# Fitting a nanobody to a DUF6484 protein

A surface of strands, loops and a short helix poses a chemical problem: its exposed backbone and polar side chains are comfortable in water, so a binder must replace the hydrogen bonds it displaces. Here that surface belongs to a DUF6484 domain-containing protein from Candidatus Defluviicoccus seviourii.

Target sequence: MSSLRDKRSSRIEDPLASATPAVRLAGRGQEVVIGTITSVAANGDVKVNFAGTAAGLPVAALTTAVIGADDIGRRAALFFIEGDPARPLVLGLIREETTVVTAAGSDTQRAERGAALLDGERVVLTAQSEIELKCGKASITLTRAGKILIRGAYVLSRSSGANRIQGGSVEIN

Starting nanobody: QVQLQESGGGLVQAGGSLRLSCAASGSISSSAAWGWYRQAPGKQREFVAISANGRTNYAGSVKGRFTISRDNAKNTVYLQMNSLEPEDTAVYYCNVYDGDDDYWGQGTQVTVSA

This is the structural model for those sequences.
Amino acid sequence: MSSLRDKRSSRIEDPLASATPAVRLAGRGQEVVIGTITSVAANGDVKVNFAGTAAGLPVAALTTAVIGADDIGRRAALFFIEGDPARPLVLGLIREETTVVTAAGSDTQRAERGAALLDGERVVLTAQSEIELKCGKASITLTRAGKILIRGAYVLSRSSGANRIQGGSVEIN
Amino acid sequence: QVQLQESGGGLVQAGGSLRLSCAASGSISSSAAWGWYRQAPGKQREFVAISANGRTNYAGSVKGRFTISRDNAKNTVYLQMNSLEPEDTAVYYCNVYDGDDDYWGQGTQVTVSA
Repeated sequence: MSSLRDKRSSRIEDPLASATPAVRLAGRGQEVVIGTITSVAANGDVKVNFAGTAAGLPVAALTTAVIGADDIGRRAALFFIEGDPARPLVLGLIREETTVVTAAGSDTQRAERGAALLDGERVVLTAQSEIELKCGKASITLTRAGKILIRGAYVLSRSSGANRIQGGSVEIN
Repeated sequence: QVQLQESGGGLVQAGGSLRLSCAASGSISSSAAWGWYRQAPGKQREFVAISANGRTNYAGSVKGRFTISRDNAKNTVYLQMNSLEPEDTAVYYCNVYDGDDDYWGQGTQVTVSA
């Protein structure tokens, strides 16, 4: 924003100078406000809370990002439509502090291509098209189409309780 | 139907501590958001703290002094309030968002004397 204005130094510059009573630029500049996702309705409607909200209660917000129930409690970057604090717009979620995975590949690649949730109670791996656990000739692959592929030179399925195989059909050899 | 009951309010001198509790009388999902709000006389209700999905967030005015925590076995959320100031005087309300449902308690009075 700042550099555009200033093919010359003065006014349109900014601290400046040339702001006259007769001419006002549209918008006065808006700062990003950090808020908290406080609710997500079943239809995806989002409410946020932020400093300076008039009622101290969550305010309904438009959003440019997909926000689900797992995101409740996350911080969000907000703008306000026409500067109106009753009309917040979620621009995105603030990246949470990530547990460093030093034995893994690049964090940037992992953050952009898929997600891992490590909340101490469960581990969730999500990807858009495929997840693969691979070690040499052995692999387990999950695909977007719903396939689960287990491959290896040797596969053992054993349990102390029931070992159930169910499907519309079962084929062996 | 879920009902929320706050307790633990009262009168305390500045610098003191109180612990608020909020117990739910019905089934609350594990994904629900639990929160505390407060309303001082003549003012609008304001956010204090929220606990959801393993995260906690606080209003700037109470951060470092207040701590929200949960006991899922007792279906209860707590607000530990330390280093209380007269400006913390308010009715404190418990809130739960569980799916599309929004539940509120009736509030408990906290009064901090100088």

Every structure and binding verdict is a prediction from a modelled interface, not a measurement. Numbering is sequential along each chain and follows no antibody scheme.

Mutations are always in the binder, whose binding loops are CDR1, CDR2 and CDR3. Each design is built on and compared with the baseline, the best design so far.

## Ile50Thr and Tyr97Ala

Does threonine in place of Ile50, with alanine in place of Tyr97, improve binding?

Result: No, the prediction is roughly neutral, and the baseline stays. Thr50 gives up packing against target Thr38, and Ala97 only grazes target Ser39, suggesting that neither original contact is essential here.

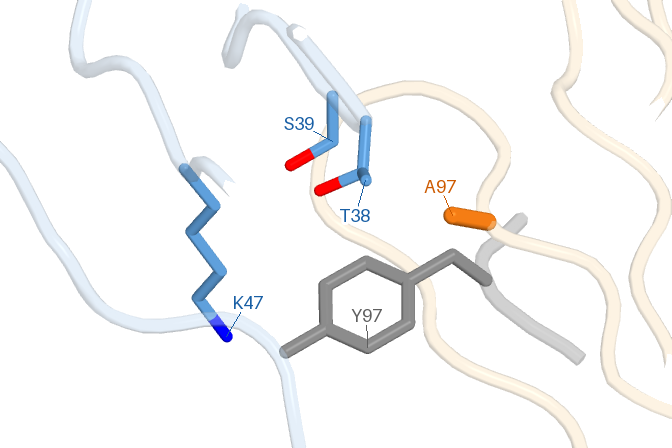
Tyr97Ala near target Thr38, Ser39 and Lys47, with the old side chain gray, the new orange and target residues blue. The close-ups each come from a single predicted structure, whose polar contacts are dashed; the text follows the consensus of the predictions, so the two can differ.

## Ala52Trp and Asn53His

With tryptophan in place of Ala52 and histidine in place of Asn53, is binding tighter or looser?

Result: Far looser, by prediction. In the baseline's CDR2, Ala52 rests against target Ile72, and Asn53 hydrogen-bonds to the target backbone at Ala69, Asp70 and Ile72. The variant cannot be placed reliably; its rings may be too bulky.

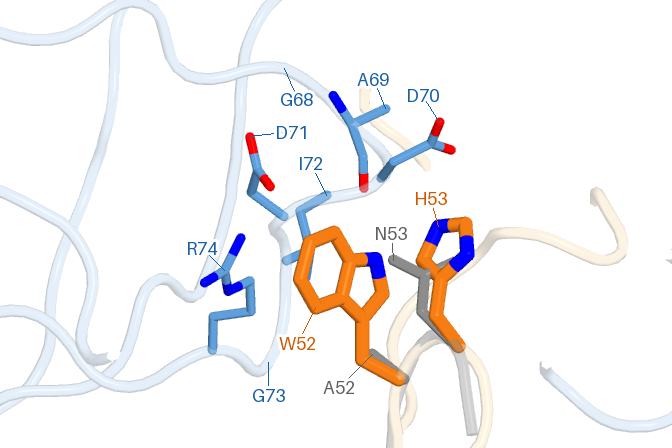
Ala52Trp and Asn53His overlaid on the baseline pose, near target Ala69, Asp70 and Ile72.

## Arg55Tyr and Asn57Asp

True or false: tyrosine in place of Arg55, with aspartate in place of Asn57, changes binding very little.

Result: False; predicted binding deteriorates sharply. Arg55 normally forms a salt bridge with target Glu96 and bonds to the target backbone at Asp70 and Ile72, as Asn57 does at Gly73. No dependable pose emerges, possibly because both mutations remove hydrogen-bond donors.

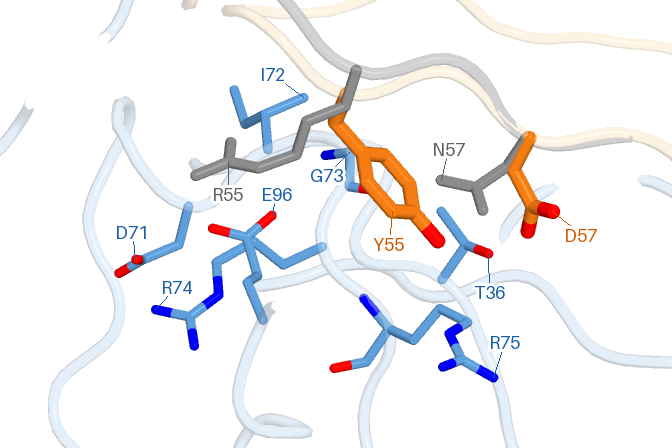
Arg55Tyr and Asn57Asp overlaid on the baseline pose, near target Gly73 and Glu96.

## Asn53Gly and Arg55Lys

Does glycine in place of Asn53, with lysine in place of Arg55, cost affinity?

Result: Yes, a large loss is predicted. The pose is uncertain, but glycine lacks asparagine's amide and lysine lacks arginine's branched array of donors, so the hold on the target backbone probably suffers.

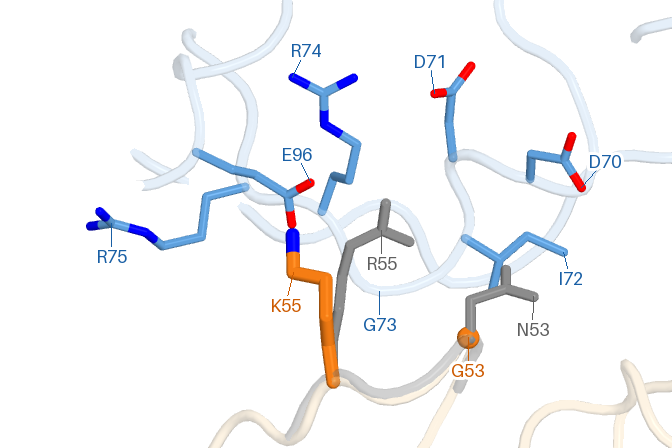
Asn53Gly and Arg55Lys overlaid on the baseline pose, near target Asp70, Ile72 and Glu96.

## Ala52Trp and Arg55Asp

Does tryptophan in place of Ala52, with aspartate in place of Arg55, improve binding?

Result: No, modelled binding is far worse. No trustworthy pose is found. Tryptophan may crowd target Ile72, while aspartate could repel target Glu96, the arginine's former partner.

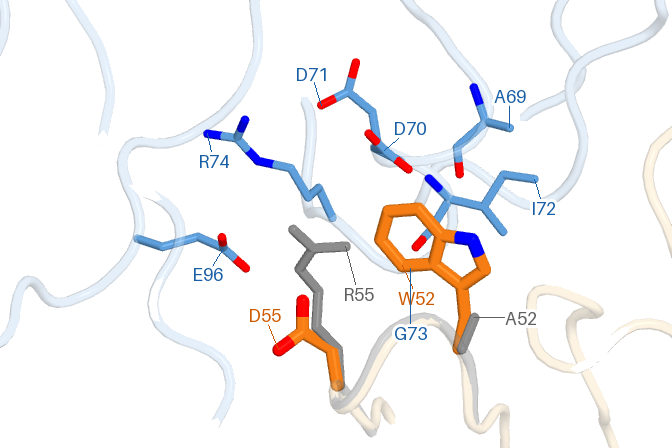
Ala52Trp and Arg55Asp overlaid on the baseline pose, near target Ile72 and Glu96.

## Arg55Pro and Asp100Ser

Does proline in place of Arg55, with serine in place of Asp100, tighten or loosen binding?

Result: It loosens predicted binding. Proline cannot supply arginine's charge or hydrogen bonds, and the aspartate that bonds to target Ala42's backbone is gone too. The new contacts are unresolved.

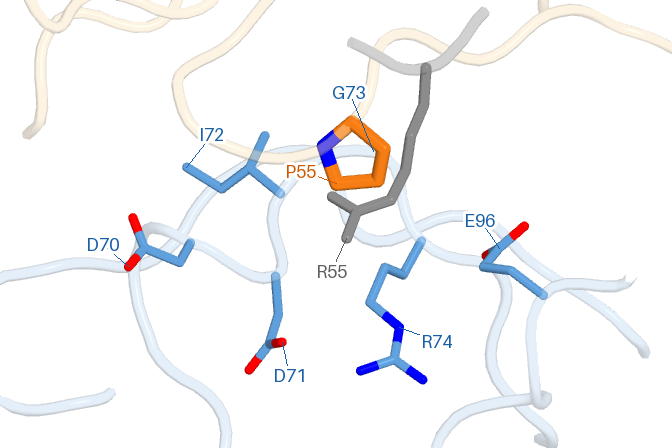
Arg55Pro near target Asp70, Ile72 and Glu96.

## Ala33Ser and Asp100Ser

True or false: serine in place of both Ala33 and Asp100 changes binding very little.

Result: False; predicted binding improves. Ser33, like alanine, only brushes target Thr38 and Ile72, and Ser100 loses the bond to target Ala42, so local contacts do not explain the gain. Elsewhere, binder Arg45 moves its backbone bond from target Gly56 to Leu57, and binder Tyr97 gains a bond to target Val40's backbone. Both mutations carry forward.

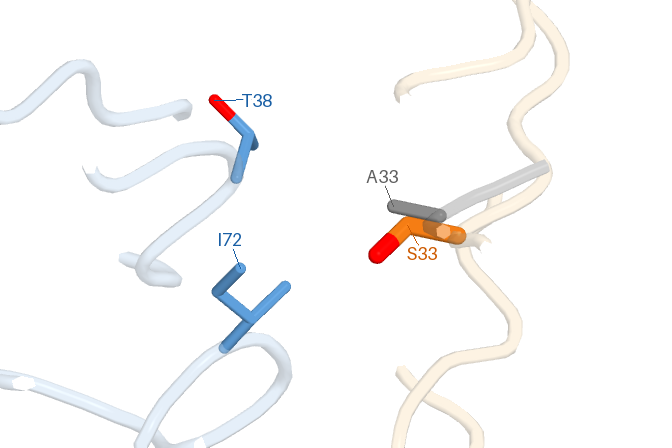
Ala33Ser near target Thr38 and Ile72.

## Ser31Thr and Tyr97Ser

Does the design with threonine in place of Ser31 and serine in place of Tyr97 lose affinity?

Result: No, it gains predicted affinity. Thr31 comes within light reach of target Ala69, while Ser97 gives up tyrosine's packing and backbone bond. The pose shifts: binder Ser33 now bonds to target Thr38's backbone, and binder Gly99's backbone to target Ser39. Removing the ring may permit this resettling. Both mutations join the baseline.

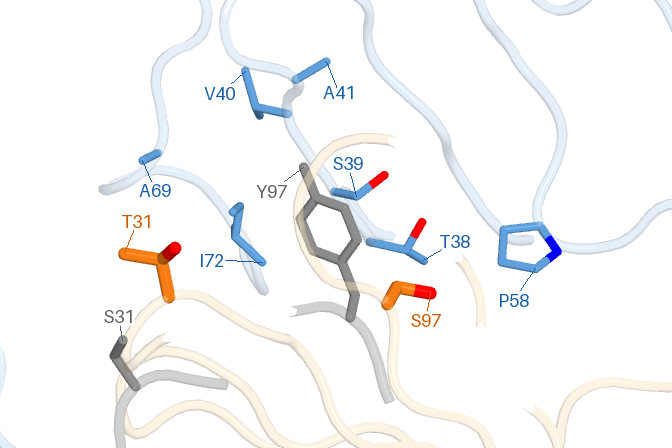
Ser31Thr and Tyr97Ser near target Thr38, Ser39 and Ala69.

## Asn57Gln and Ser97Gln

Does glutamine in place of both Asn57 and Ser97 improve binding?

Result: Yes, modelled binding improves. Gln57 keeps the bond to target Gly73's backbone and adds packing against target Thr36. Where serine hardly reaches, Gln97 hydrogen-bonds to target Thr38 and Ser39, although binder Gly99 loses its bond. Longer neutral amides plausibly suit these hydroxyl-bearing residues. Both mutations are kept.

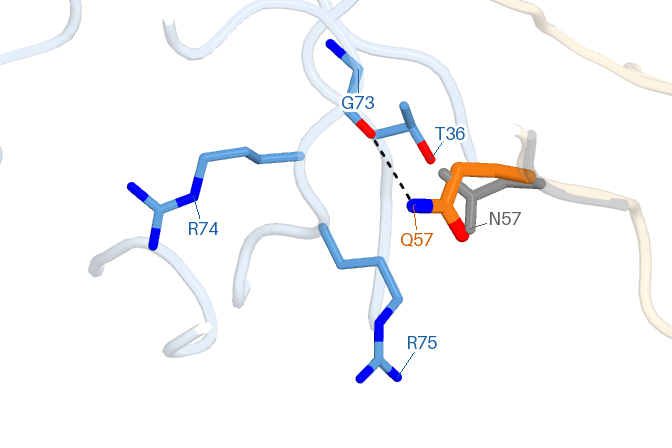
Asn57Gln near target Thr36, Gly73 and Arg75.

## Thr31Ser and Arg55Lys

With serine in place of Thr31 and lysine in place of Arg55, is binding tighter or looser?

Result: Looser, in the model. Lys55 keeps the salt bridge to target Glu96 but loses the backbone bonds to target Asp70 and Ile72, suggesting that charge is only part of arginine's job. Ser31 also drops threonine's packing against target Ala69.

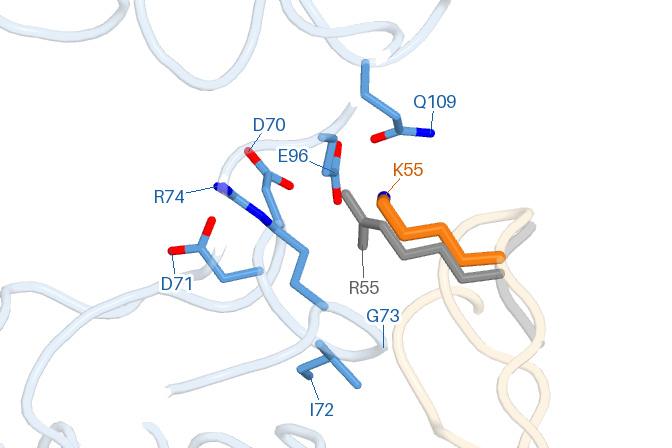
Arg55Lys near target Asp70, Ile72 and Glu96.

## Ser33Gly and Gly99Glu

True or false: glycine in place of Ser33, with glutamate in place of Gly99, makes little difference.

Result: False; computed binding deteriorates greatly. Gly33 loses the bond to target Thr38's backbone, and binder Gln97 also loses its bond to that residue. Glu99, like glycine, merely skims target Val40 and Ala41, apparently adding charge without a partner.

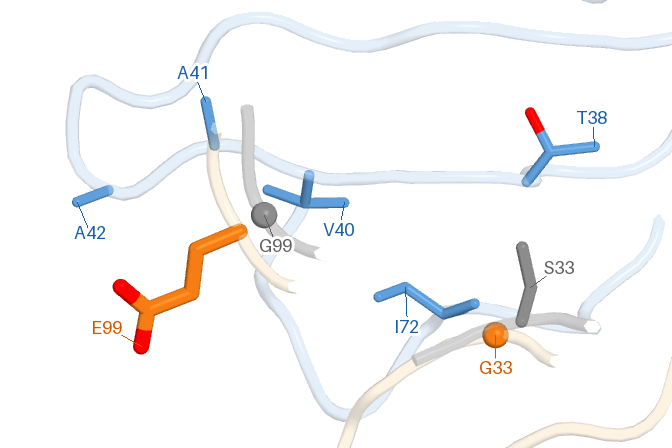
Ser33Gly and Gly99Glu near target Thr38, Val40 and Ala41.

## Ala52Val and Arg55Lys

Does valine in place of Ala52, with lysine in place of Arg55, cost affinity?

Result: Yes, predicted affinity falls steeply. No reliable pose remains. Lysine does less damage when paired with Ser31, hinting that branched valine fits poorly against target Ile72.

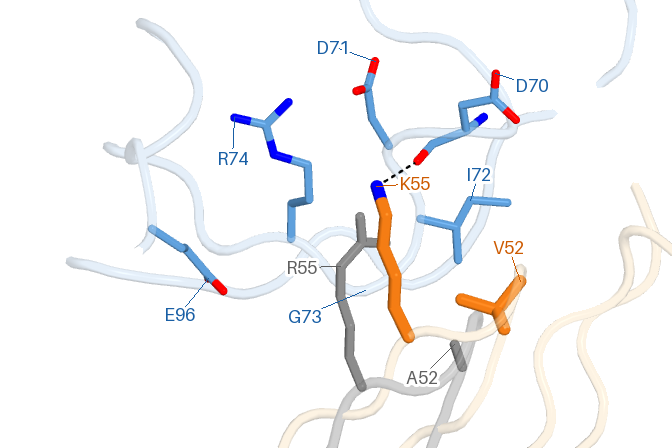
Ala52Val and Arg55Lys near target Ile72 and Glu96.

## Ile50Val and Asn95Lys

Does valine in place of Ile50, with lysine in place of Asn95, improve binding?

Result: No, binding is expected to be much worse. The pose is undetermined. Valine may weaken packing against target Thr36 and Thr38, while lysine may bury a charge near target Pro58, which asparagine only brushes.

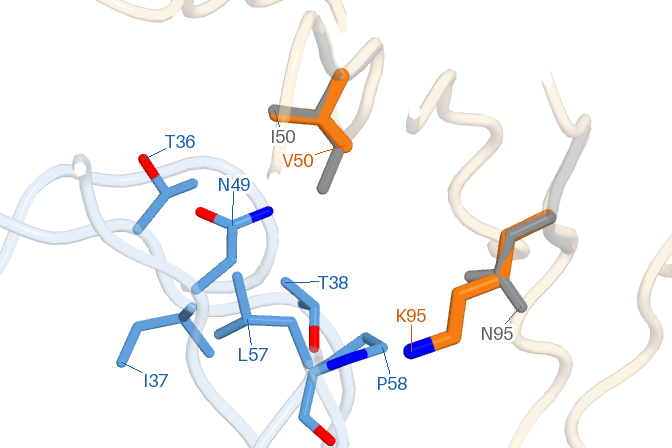
Ile50Val and Asn95Lys overlaid on the baseline pose, near target Thr36, Thr38 and Pro58.

## Thr31Gln and Arg55Tyr

Does glutamine in place of Thr31, with tyrosine in place of Arg55, tighten or loosen binding?

Result: Predicted binding loosens. Gln31 gains a hydrogen bond to target Asp70, and Tyr55 one to target Arg113. These apparently cannot repay the loss of arginine's backbone bonds and salt bridge.

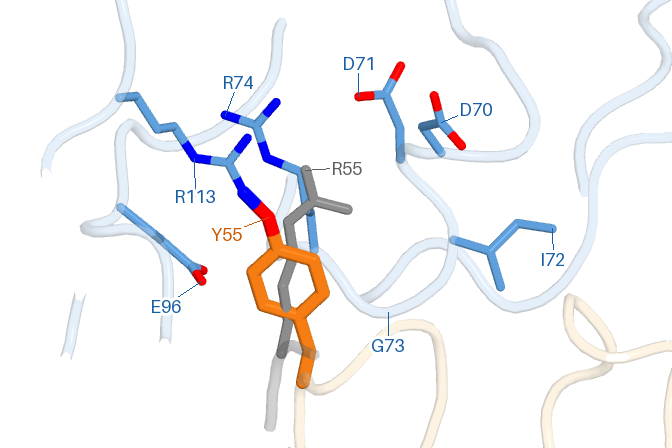
Arg55Tyr near target Asp70, Glu96 and Arg113.

## Asn53Gln and Asn95Trp

True or false: glutamine in place of Asn53, with tryptophan in place of Asn95, changes binding very little.

Result: False; modelled binding is far weaker. Gln53 keeps the backbone bond to target Ala69 but loses those to Asp70 and Ile72, perhaps through excess length. Trp95 lies against target Thr38 and Pro58, while binder Tyr37 loses its packing on target Leu57 and Pro58.

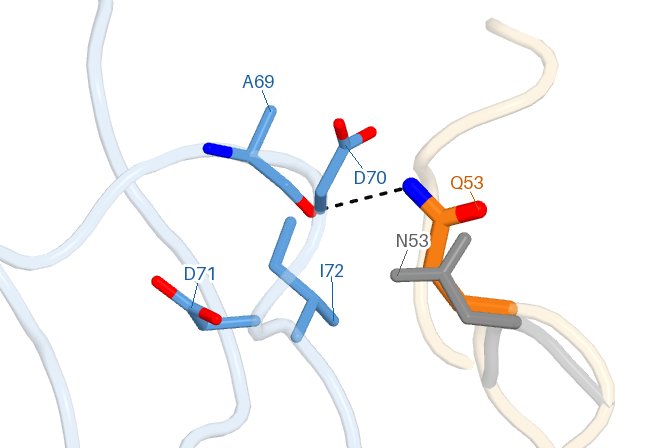
Asn53Gln near target Ala69, Asp70 and Ile72.

## Arg55Leu and Gln97Thr

Does the design with leucine in place of Arg55 and threonine in place of Gln97 lose affinity?

Result: Yes, the predicted loss is large. No convincing pose appears. Leucine cannot reproduce arginine's polar bonds, and threonine is probably too short to bridge target Thr38 and Ser39.

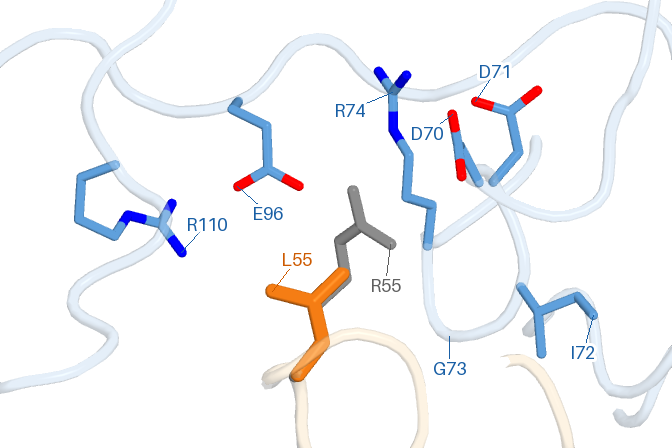
Arg55Leu near target Asp70, Ile72 and Glu96.

## Gln97Glu and Gly99Leu

Does glutamate in place of Gln97, with leucine in place of Gly99, improve binding?

Result: No, computed binding is much worse. Glu97 still bonds to target Ser39 but no longer to Thr38, possibly because it lacks glutamine's donor group. Leu99 adds no firm contact, and binder Asp102 loses its salt bridge with target Lys47.

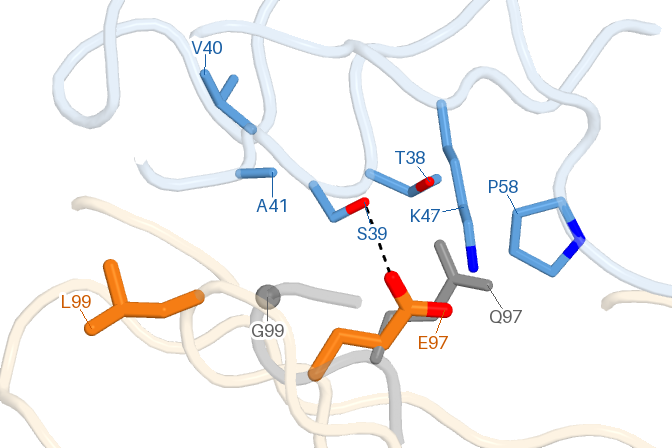
Gln97Glu and Gly99Leu near target Thr38, Ser39 and Lys47.

## Ala52Ser and Gln97Val

With serine in place of Ala52 and valine in place of Gln97, is binding tighter or looser?

Result: Much looser, by prediction. The binder's placement is unclear. Serine would bring a hydroxyl to nonpolar target Ile72, and valine's side chain cannot hydrogen-bond to target Thr38 or Ser39.

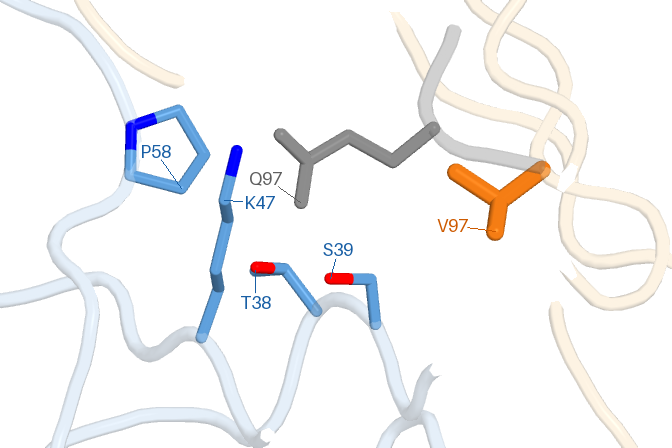
Gln97Val near target Thr38, Ser39 and Pro58.

## What this target wants from a binder

The best design carries Thr31, Ser33, Gln57, Gln97 and Ser100. It is predicted to bind far better than the start, with moderate confidence in its modelled interface.

Final sequence: QVQLQESGGGLVQAGGSLRLSCAASGSISSTASWGWYRQAPGKQREFVAISANGRTQYAGSVKGRFTISRDNAKNTVYLQMNSLEPEDTAVYYCNVQDGSDDYWGQGTQVTVSA

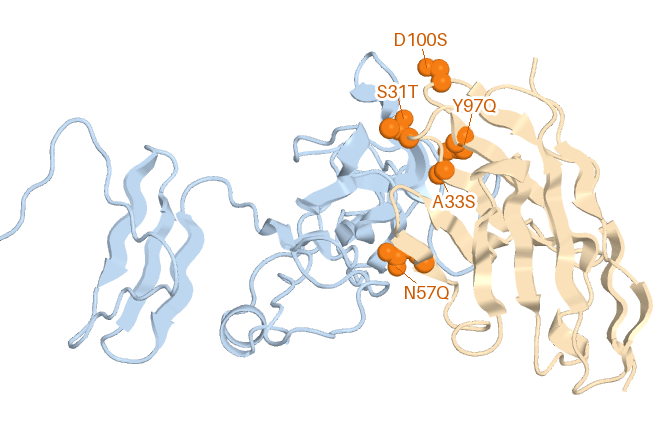
The final complex, with the target pale blue, the binder pale orange and side chains changed from the start as orange spheres.

Because the mutations come in pairs, individual roles remain inferences. In CDR2, the predictions favor hydrogen-bond donors facing the target backbone from Ala69 to Gly73: Asn53, Gln57 and Arg55, which also pairs with target Glu96. Beside them, they favor small, nonpolar Ala52.

Along target Thr36 to Ser39, they favor neutral polar partners, binder Ser33 and Gln97, with packing from Ile50. Binder framework residues Tyr37, Arg45 and Trp104 hold the target loop at Leu57 and Pro58, while binder Asp102 pairs with target Lys47.

The predictions argue against replacing the binder's Arg55 or Asn53, enlarging Ala52, putting bulk or charge at positions 95 and 99, or trading Gln97 for an acidic or short, branched side chain.